# Interface changes in a minibinder against a glutaredoxin domain

The target was a glutaredoxin domain-containing protein from Negativicutes.

Target sequence: MVKVYSITVCPWCEKVKRYLKYRGIPYEEHNIEHDPAALEECRRISGDTIVPVTTADGKEYALSYDREKLDKILGITA

Starting binder sequence: SEEDEEDDEAIERLKEEMKKELPEEHREKAEEFWERIRRREGIVTFRLEGREWIVPATPASITRFFFQFRRFVAELRR

Structure prediction before any mutation:
């Protein structure tokens, strides 16, 4: 399951979610502002508390809105 | 470009949200900070109540700054 770590006011999180919806990729959103467990997961995956973080396997991740990296971690080719 | 226009809209949105959290006396320096970010001036600083942020003008760093700023202000109000 694809996971997106976010905060409530986050334009680039919205861009990521919009792109995933466009590609028909189901995802879970985890807001780190109000969920300490989500914050720790985000820190473990990315090494920081920066959002959005998008991951499919909990190991590789895309930071912010980076379509090339998103496509890579999602297994999308041209 | 389309990406630059979307980023400028995101920057404007974050600026307005940040100004809502600030006392009147700090709003002008917030305007100056976000103008430098909009211009992509490399690295921009913001100071408030003894805390200083050094912020590269990138979407990821801007988002991290905004998240940290909101947490800091919430702590000040307690």
């Amino acid at each position: 399951m694809v996971k997106v770590y976010s905060i409530t006011v986050c334009p680039w999180c919205e861009k990521v979610k919009r792109y995933l919806k466009y590609r028909g990729i189901p995802y879970e959103e985890h807001n780190i502002e109000h969920d300490p467990a989500a914050l720790e997961e985000c820190r473990r995956i990315s090494g920081d508390t920066i959002v959005p973080v998008t991951t499919a396997d909990g190991k590789e991740y895309a930071l912010s809105y980076d379509r090339e990296k998103l496509d890579k971690i999602l297994g999308i080719t041209a | 470009s389309e990406e630059d226009e979307e980023d400028d809209e995101a920057i404007e949105r974050l600026k307005e949200e940040m100004k809502k959290e600030l006392p009147e006396e700090h709003r002008e320096k917030a305007e100056e900070f976000w103008e430098r970010i909009r211009r992509r001036e490399g690295i921009v600083t913001f100071r408030l109540e003894g805390r200083e942020w050094i912020v590269p003008a990138t979407p990821a760093s801007i988002t991290r700054f905004f998240f940290q700023f909101r947490r800091f202000v919430a702590e000040l109000r307690r």

All structures and all shifts in binding were computed predictions, and none was checked by experiment.

## 1. R13E

Arg13, in helix 1 of the binder, formed a salt bridge with target Glu14. For R13E, predicted binding was higher than for the starting design, and this variant became the reference for further changes. Glu13 rested against target Pro11. The salt bridge was evidently dispensable, and the shorter side chain may have fitted better beside the proline ring.

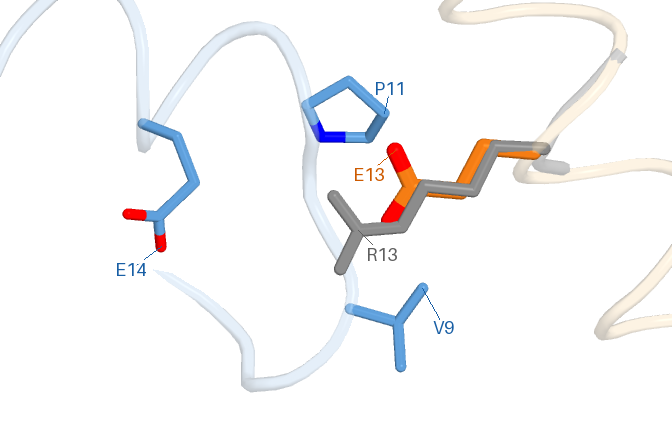
R13E is shown with the old side chain in gray, the new one in orange, and target Val9, Pro11 and Glu14 in blue. Throughout, dashed lines are the polar contacts of just the one model drawn; the text counts only contacts that most of the models share.

## 2. T63Q/R64K

In binder helix 3, Thr63 touched target Val51 and Arg64 touched target Ile50. The predicted effect of T63Q/R64K on affinity was beneficial, and both changes were kept. Gln63 hydrogen-bonded to the backbone of target Val9 and contacted Cys10, Trp12 and Val51, while Lys64 lay against target Ile50 and paired with Asp48. Glutamine's longer reach plausibly helped, although the two changes were not separated.

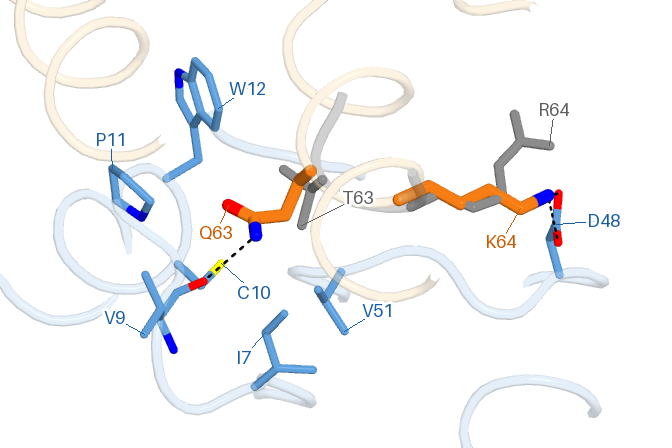
T63Q/R64K is shown near target Val9, Cys10, Trp12, Asp48 and Val51.

## 3. E17L/P59M

Binder Glu17 lay against target Val9, and binder Pro59 against target Trp12. What E17L/P59M did was sharply reduce predicted binding, so the reference stood. The variant could not be placed reliably on the target, leaving no contacts to explain the loss.

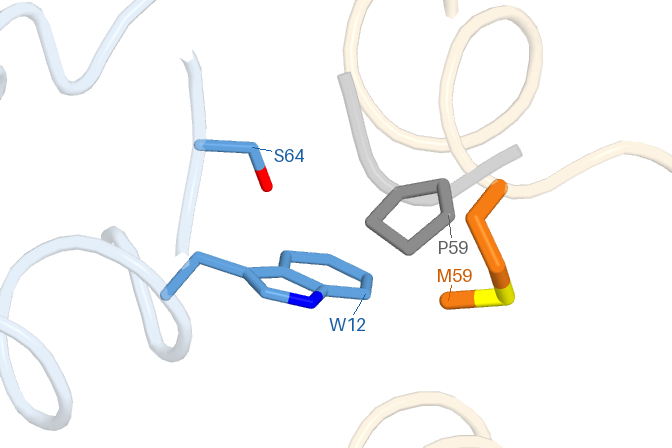
P59M is shown beside target Trp12 and Ser64.

## 4. E6D/F66V

Binder Glu6 formed a salt bridge with target Lys15, and binder Phe66 touched target Val9. When binding was computed for E6D/F66V, the result was a large loss relative to the reference, and neither change was kept. No dependable bound structure emerged. Both side chains were shortened and may have fallen short of their partners.

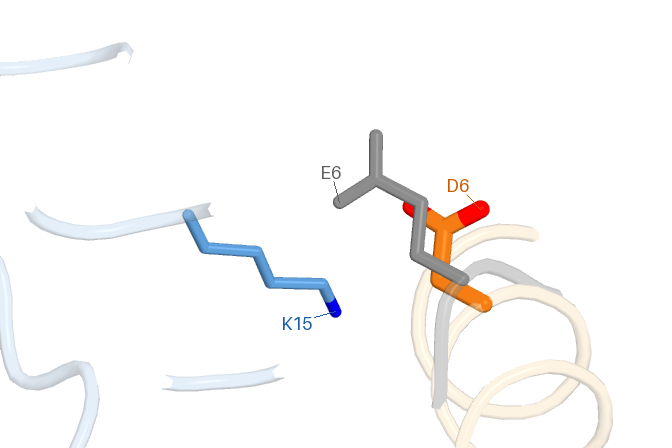
E6D is shown beside target Lys15.

## 5. I11Y/A60L/F66L

Binder Ile11 had no consistent target contact, while Ala60 and Phe66 touched target Leu63 and Val9, respectively. The modelled outcome of I11Y/A60L/F66L was a strongly destabilized complex, and the variant was dropped. Its position on the target was uncertain, so the loss could not be traced to any one change.

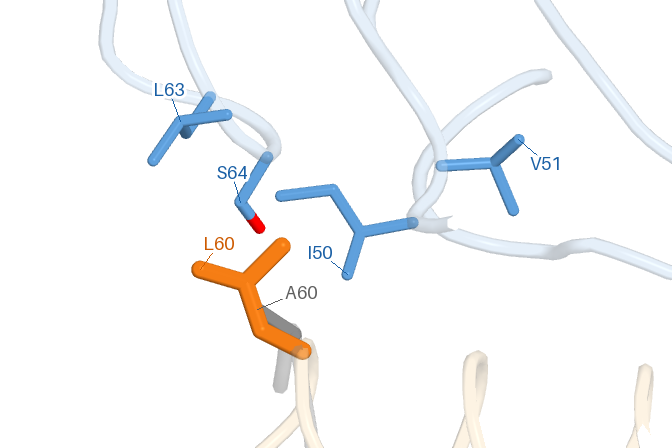
A60L is shown among target Ile50, Val51, Leu63 and Ser64.

## 6. P59V/I62T

Binder Pro59 and Ile62 both lay against target Trp12. Relative to the reference, P59V/I62T seemed in the prediction to strongly disfavor complex formation, and it was not retained. No reliable binding geometry was found. Replacing the rigid proline and introducing a hydroxyl group may have disturbed the nonpolar surface facing the tryptophan.

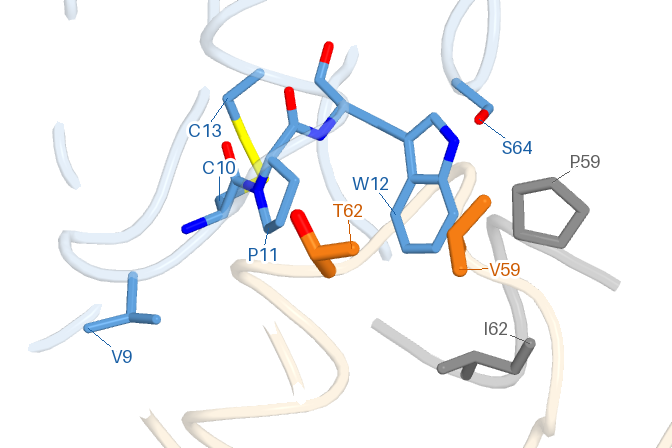
P59V/I62T is overlaid on the earlier design's pose, near target Cys10, Pro11, Trp12 and Ser64.

## 7. L14V/K64A

Binder Leu14 touched target Pro11 and Trp12, and binder Lys64 engaged target Asp48 and Ile50. For L14V/K64A, predicted binding was much lower, and the reference was unchanged. Val14 reached only target Pro11, while Ala64 kept the contact with target Ile50 but could not form the salt bridge. Either truncation could have contributed.

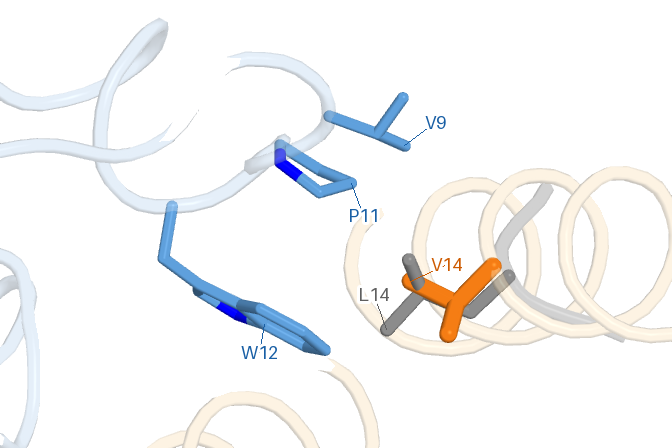
L14V is shown with target Val9, Pro11 and Trp12.

## 8. E13W/L14M

Binder Glu13 only grazed target Pro11, whereas binder Leu14 sat against both Pro11 and Trp12. The expected effect of E13W/L14M on affinity was detrimental, and the pair was discarded. Trp13 spread over target Val9, Pro11 and Glu14, Met14 kept both of leucine's partners, and binder Phe67 reached target Leu39. These broader contacts did not explain the decline.

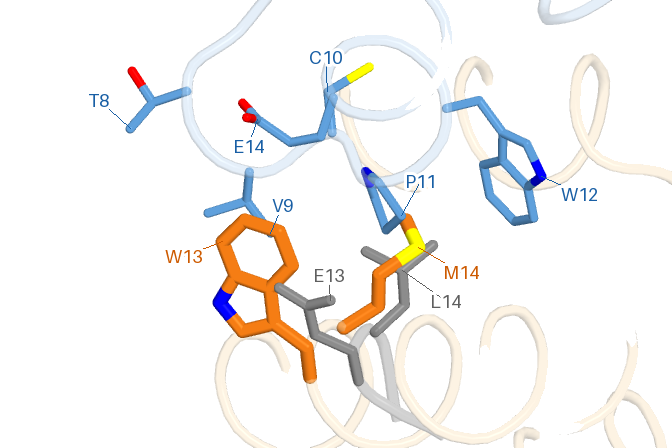
E13W/L14M is shown near target Val9, Pro11, Trp12 and Glu14.

## 9. P59M/Q63N

Binder Pro59 touched target Trp12, and binder Gln63 hydrogen-bonded to the target Val9 backbone while contacting Cys10, Trp12 and Val51. In essence, P59M/Q63N greatly reduced modelled binding, and it was set aside. The complex had no trustworthy structure. Asparagine, one methylene shorter than glutamine, might have missed the backbone, but the loss of proline could equally have been responsible.

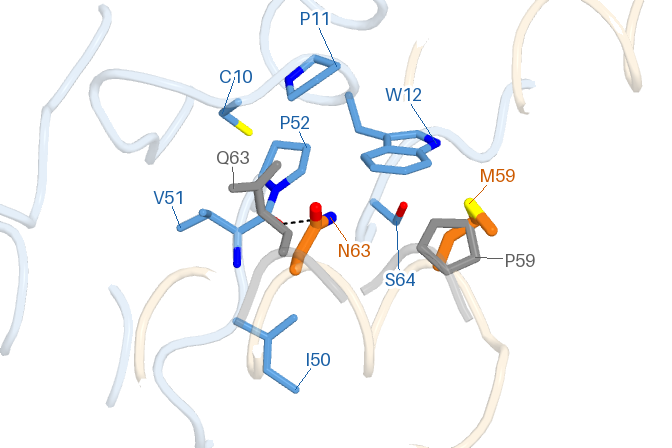
P59M/Q63N is shown near target Cys10, Trp12, Val51 and Ser64.

## 10. L14M

Binder Leu14, which contacted target Pro11 and Trp12, was changed alone. Computed binding for L14M showed a large loss against the reference, so leucine stayed. Met14 touched target Pro11 but no longer Trp12, suggesting that branched leucine filled this site better than flexible methionine. The milder loss in variant 8 implied that E13W had partly compensated there.

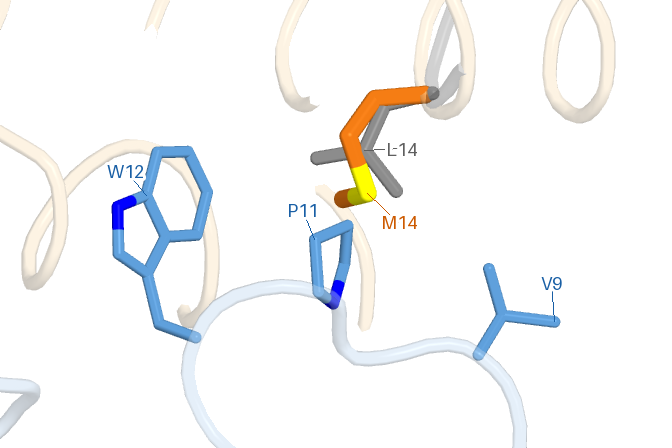
L14M is shown with target Val9, Pro11 and Trp12.

## 11. E16R/R70K

Binder Glu16 made no lasting target contact, and binder Arg70 formed a salt bridge with target Glu33. The predicted outcome of E16R/R70K was a more stable complex, and the variant became the reference. Arg16 also stayed clear of the target, and Lys70 preserved the salt bridge, so the contacts did not account for the gain.

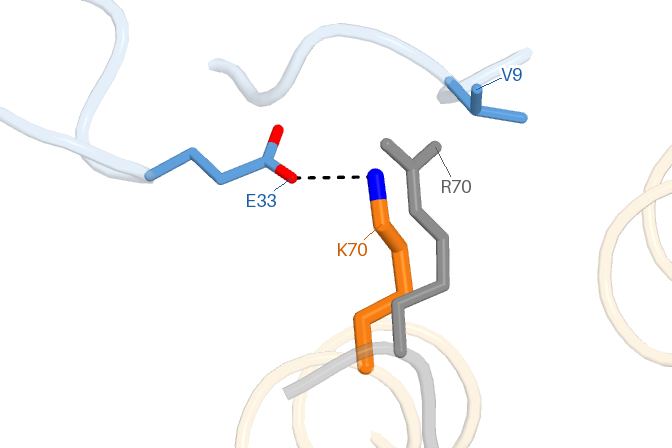
R70K is shown with target Val9 and Glu33.

## 12. D7F/Q63T/K70R

Binder Asp7 hydrogen-bonded to target Trp12 and paired with Lys15. Binder Gln63 engaged the target Val9 backbone, Cys10, Trp12 and Val51, and binder Lys70 paired with target Glu33. Compared with the reference, D7F/Q63T/K70R was predicted to disfavor complex formation heavily, and it was dropped.

Phe7 lay against target Trp12 without aspartate's polar bonds, Thr63 touched only target Val51, and Arg70 kept its salt bridge. Binder Glu13 also lost target Pro11. The missing polar bonds at positions 7 and 63 were a likely cause.

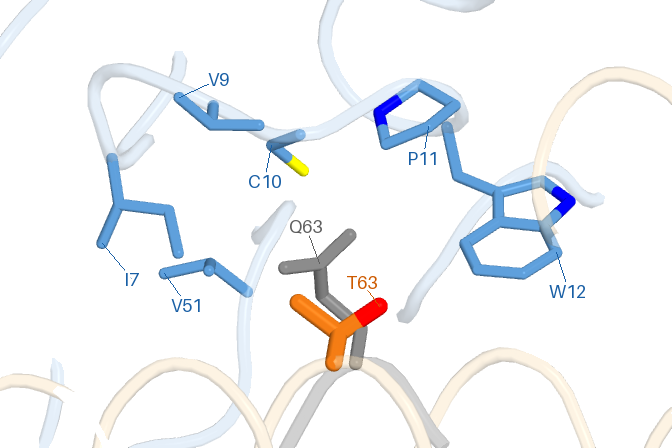
Q63T is shown near target Val9, Cys10, Trp12 and Val51.

## 13. A10E/L14E/K70N

Binder Ala10 and Leu14 both contacted target Pro11 and Trp12, and binder Lys70 paired with target Glu33. For A10E/L14E/K70N, modelled binding was far lower, and the reference stood. The bound arrangement was unresolved. Carboxylates are costly to bury against nonpolar rings, and asparagine cannot form a salt bridge, so each change may have been unfavorable.

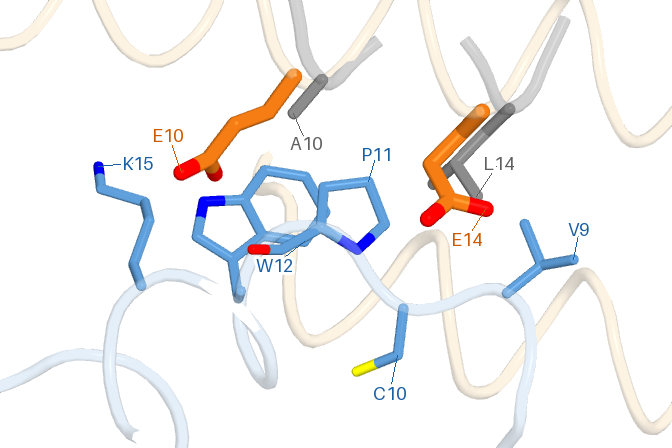
A10E/L14E is overlaid on the earlier design's pose, near target Pro11, Trp12 and Lys15.

## 14. F66M

Binder Phe66 rested on target Val9. The computed effect of F66M on affinity was detrimental, and phenylalanine was retained. Met66 had no persistent target contact. Binder Glu13 and Leu14 now touched target Val9, and binder Phe67 reached target Leu39, but binder Gln63 lost its backbone hydrogen bond and Glu6 its packing against target Lys15. The aromatic ring may have helped seat the binder over this target loop.

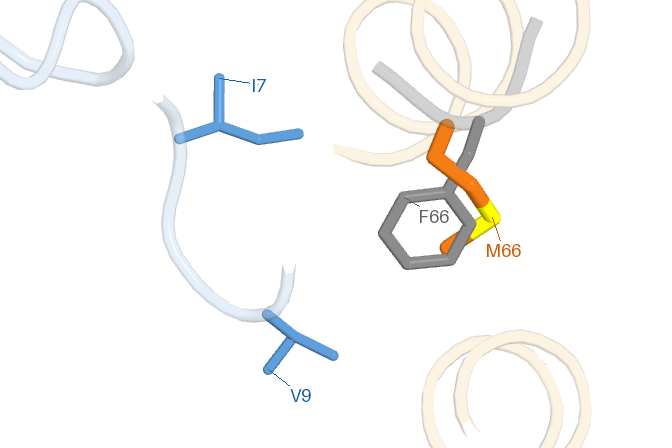
F66M is shown with target Ile7 and Val9.

## 15. L14I/P59M

Binder Leu14 touched target Pro11 and Trp12, and binder Pro59 also met Trp12. What L14I/P59M did was cut predicted binding severely, and neither change was kept. Both new residues retained those partners. Binder Lys70 gained a hydrogen bond to the backbone of target Thr8, while binder Ala60 lost target Leu63. The binder may have shifted, though the contacts poorly explained so large a loss.

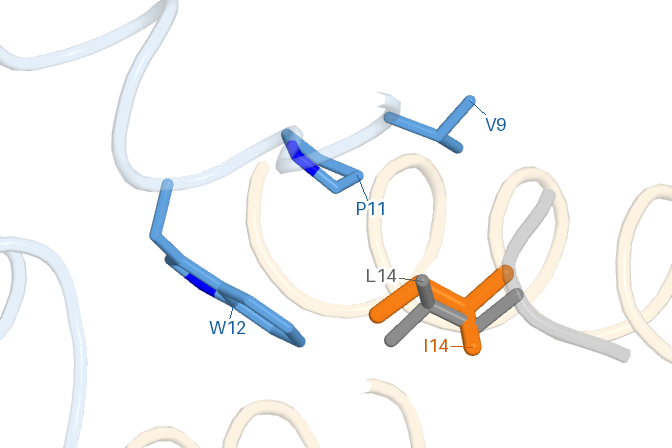
L14I is shown with target Val9, Pro11 and Trp12.

## 16. E28R

Glu28, in binder helix 2, had no regular contact with the target. When binding was modelled for E28R, the result was approximate parity with the reference, and the change was not adopted. Arg28 likewise lay outside the interface, probably too far away for the charge reversal to matter.

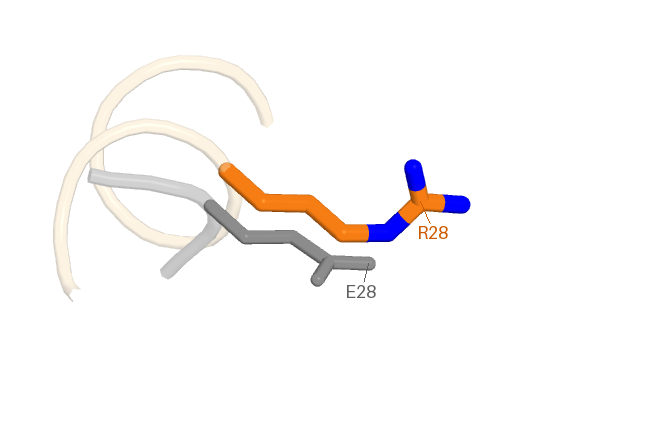
E28R is shown with no target residue near enough to be drawn.

## 17. K19L/L48F/S61Y

Binder Lys19 in helix 1, Leu48 in strand 1 and Ser61 in helix 3 all lacked stable target contacts. The expected outcome of K19L/L48F/S61Y was a stabilized complex, and all three changes entered the reference. Tyr61 reached target Ile50, whereas Leu19 and Phe48 remained off the interface. The ring may have covered more of the nonpolar isoleucine, but effects of the other two changes within the binder could not be excluded.

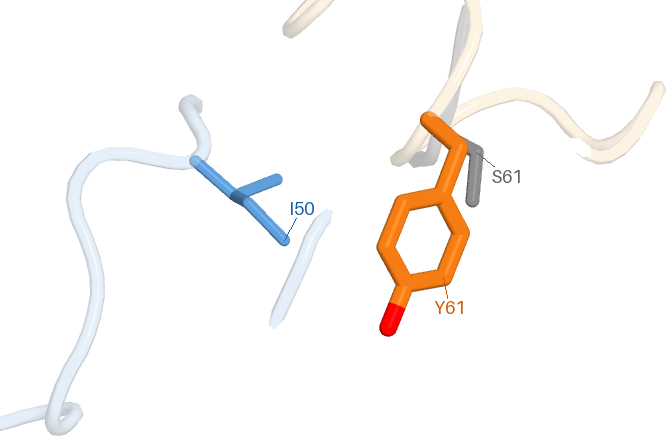
S61Y is shown beside target Ile50.

## 18. D7F/P59M/I62V

Binder Asp7, Pro59 and Ile62 all contacted target Trp12, with Asp7 hydrogen-bonding to it and pairing with target Lys15. Relative to the reference, D7F/P59M/I62V seemed to disfavor the modelled complex, and it was discarded. Met59 still met target Trp12, but Phe7 only brushed it and Val62 fell out of contact. Binder Glu13, Leu14 and Ala60 lost target Pro11, Trp12 and Leu63, respectively, suggesting a looser fit around the tryptophan.

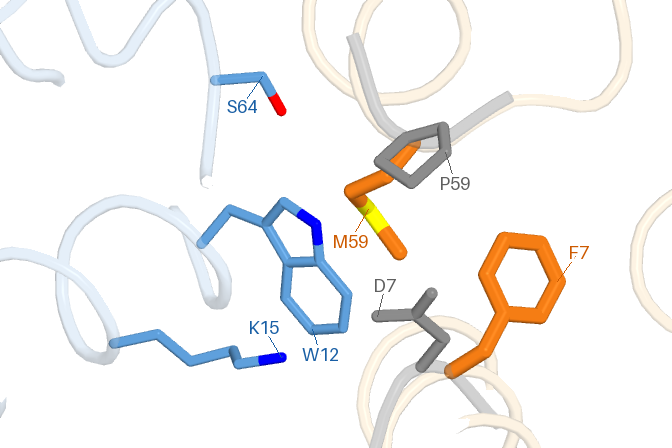
D7F/P59M is shown with target Trp12, Lys15 and Ser64.

## 19. E2G/F66M

Binder Glu2 had no sustained target contact, and binder Phe66 lay against target Val9. For E2G/F66M, predicted binding was much lower, and the reference was kept. Neither new residue held a target contact, although binder Phe67 again reached target Leu39. Losing the ring probably mattered, as in variant 14. The steeper decline might have reflected glycine fraying helix 1, or the different reference.

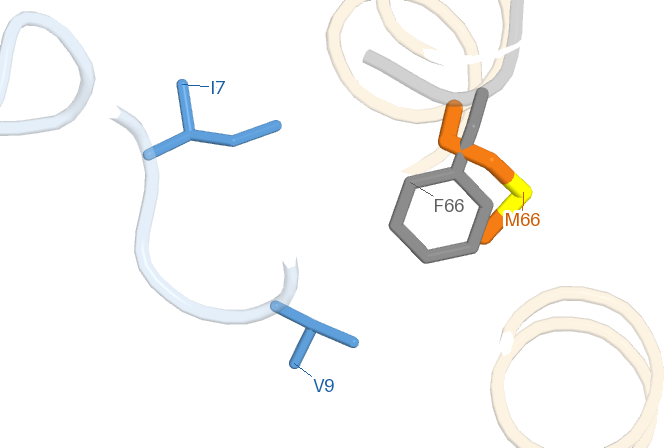
F66M is shown beside target Ile7 and Val9.

## Final design and target preferences

The best design was variant 17, which carried R13E/E16R/K19L/L48F/S61Y/T63Q/R64K/R70K. It was predicted to bind far better than the starting design, and its interface was modelled with confidence.

Final binder sequence: SEEDEEDDEAIEELKREMLKELPEEHREKAEEFWERIRRREGIVTFRFEGREWIVPATPAYIQKFFFQFKRFVAELRR

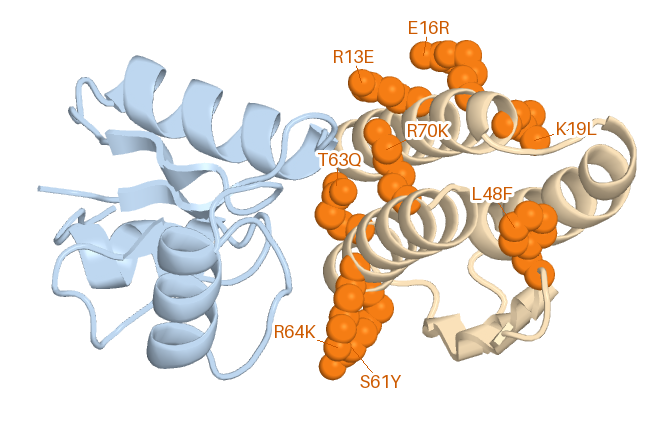
The final complex is shown with the target in pale blue, the binder in pale orange, and side chains that differ from the start as orange spheres.

The predictions favored a binder whose helices 1 and 3 fitted closely around target Val9, Pro11 and Trp12. Binder Ala10, Leu14, Pro59, Ile62 and Phe66 supplied the nonpolar surface. Single changes supported leucine at 14 and phenylalanine at 66 over methionine. Every variant lacking Pro59 also fared worse, although each carried other changes.

Around this core, the favored designs had acidic residues at binder positions 6 and 7 facing target Lys15, glutamine at 63 reaching the target Val9 backbone, and lysine at 64 facing target Asp48. Binder Tyr61 covered target Ile50, the small Ala60 met target Leu63, and Phe67, which was never varied, lay against target Ile7, Ile32 and Glu33. None of these was tested alone. At binder position 13, glutamate was preferred to arginine despite the lost salt bridge. Binder Lys70 was retained, but its earlier pairing with target Glu33 was not among the final contacts.

The predictions argued against placing charge on the target's Pro11 and Trp12 face, reshaping the nonpolar side chains already fitted there, or trading the polar bonds of binder Asp7 and Gln63 for packing alone. Additional contacts did not by themselves ensure better predicted binding, and the gains came in variants that left the nonpolar core intact.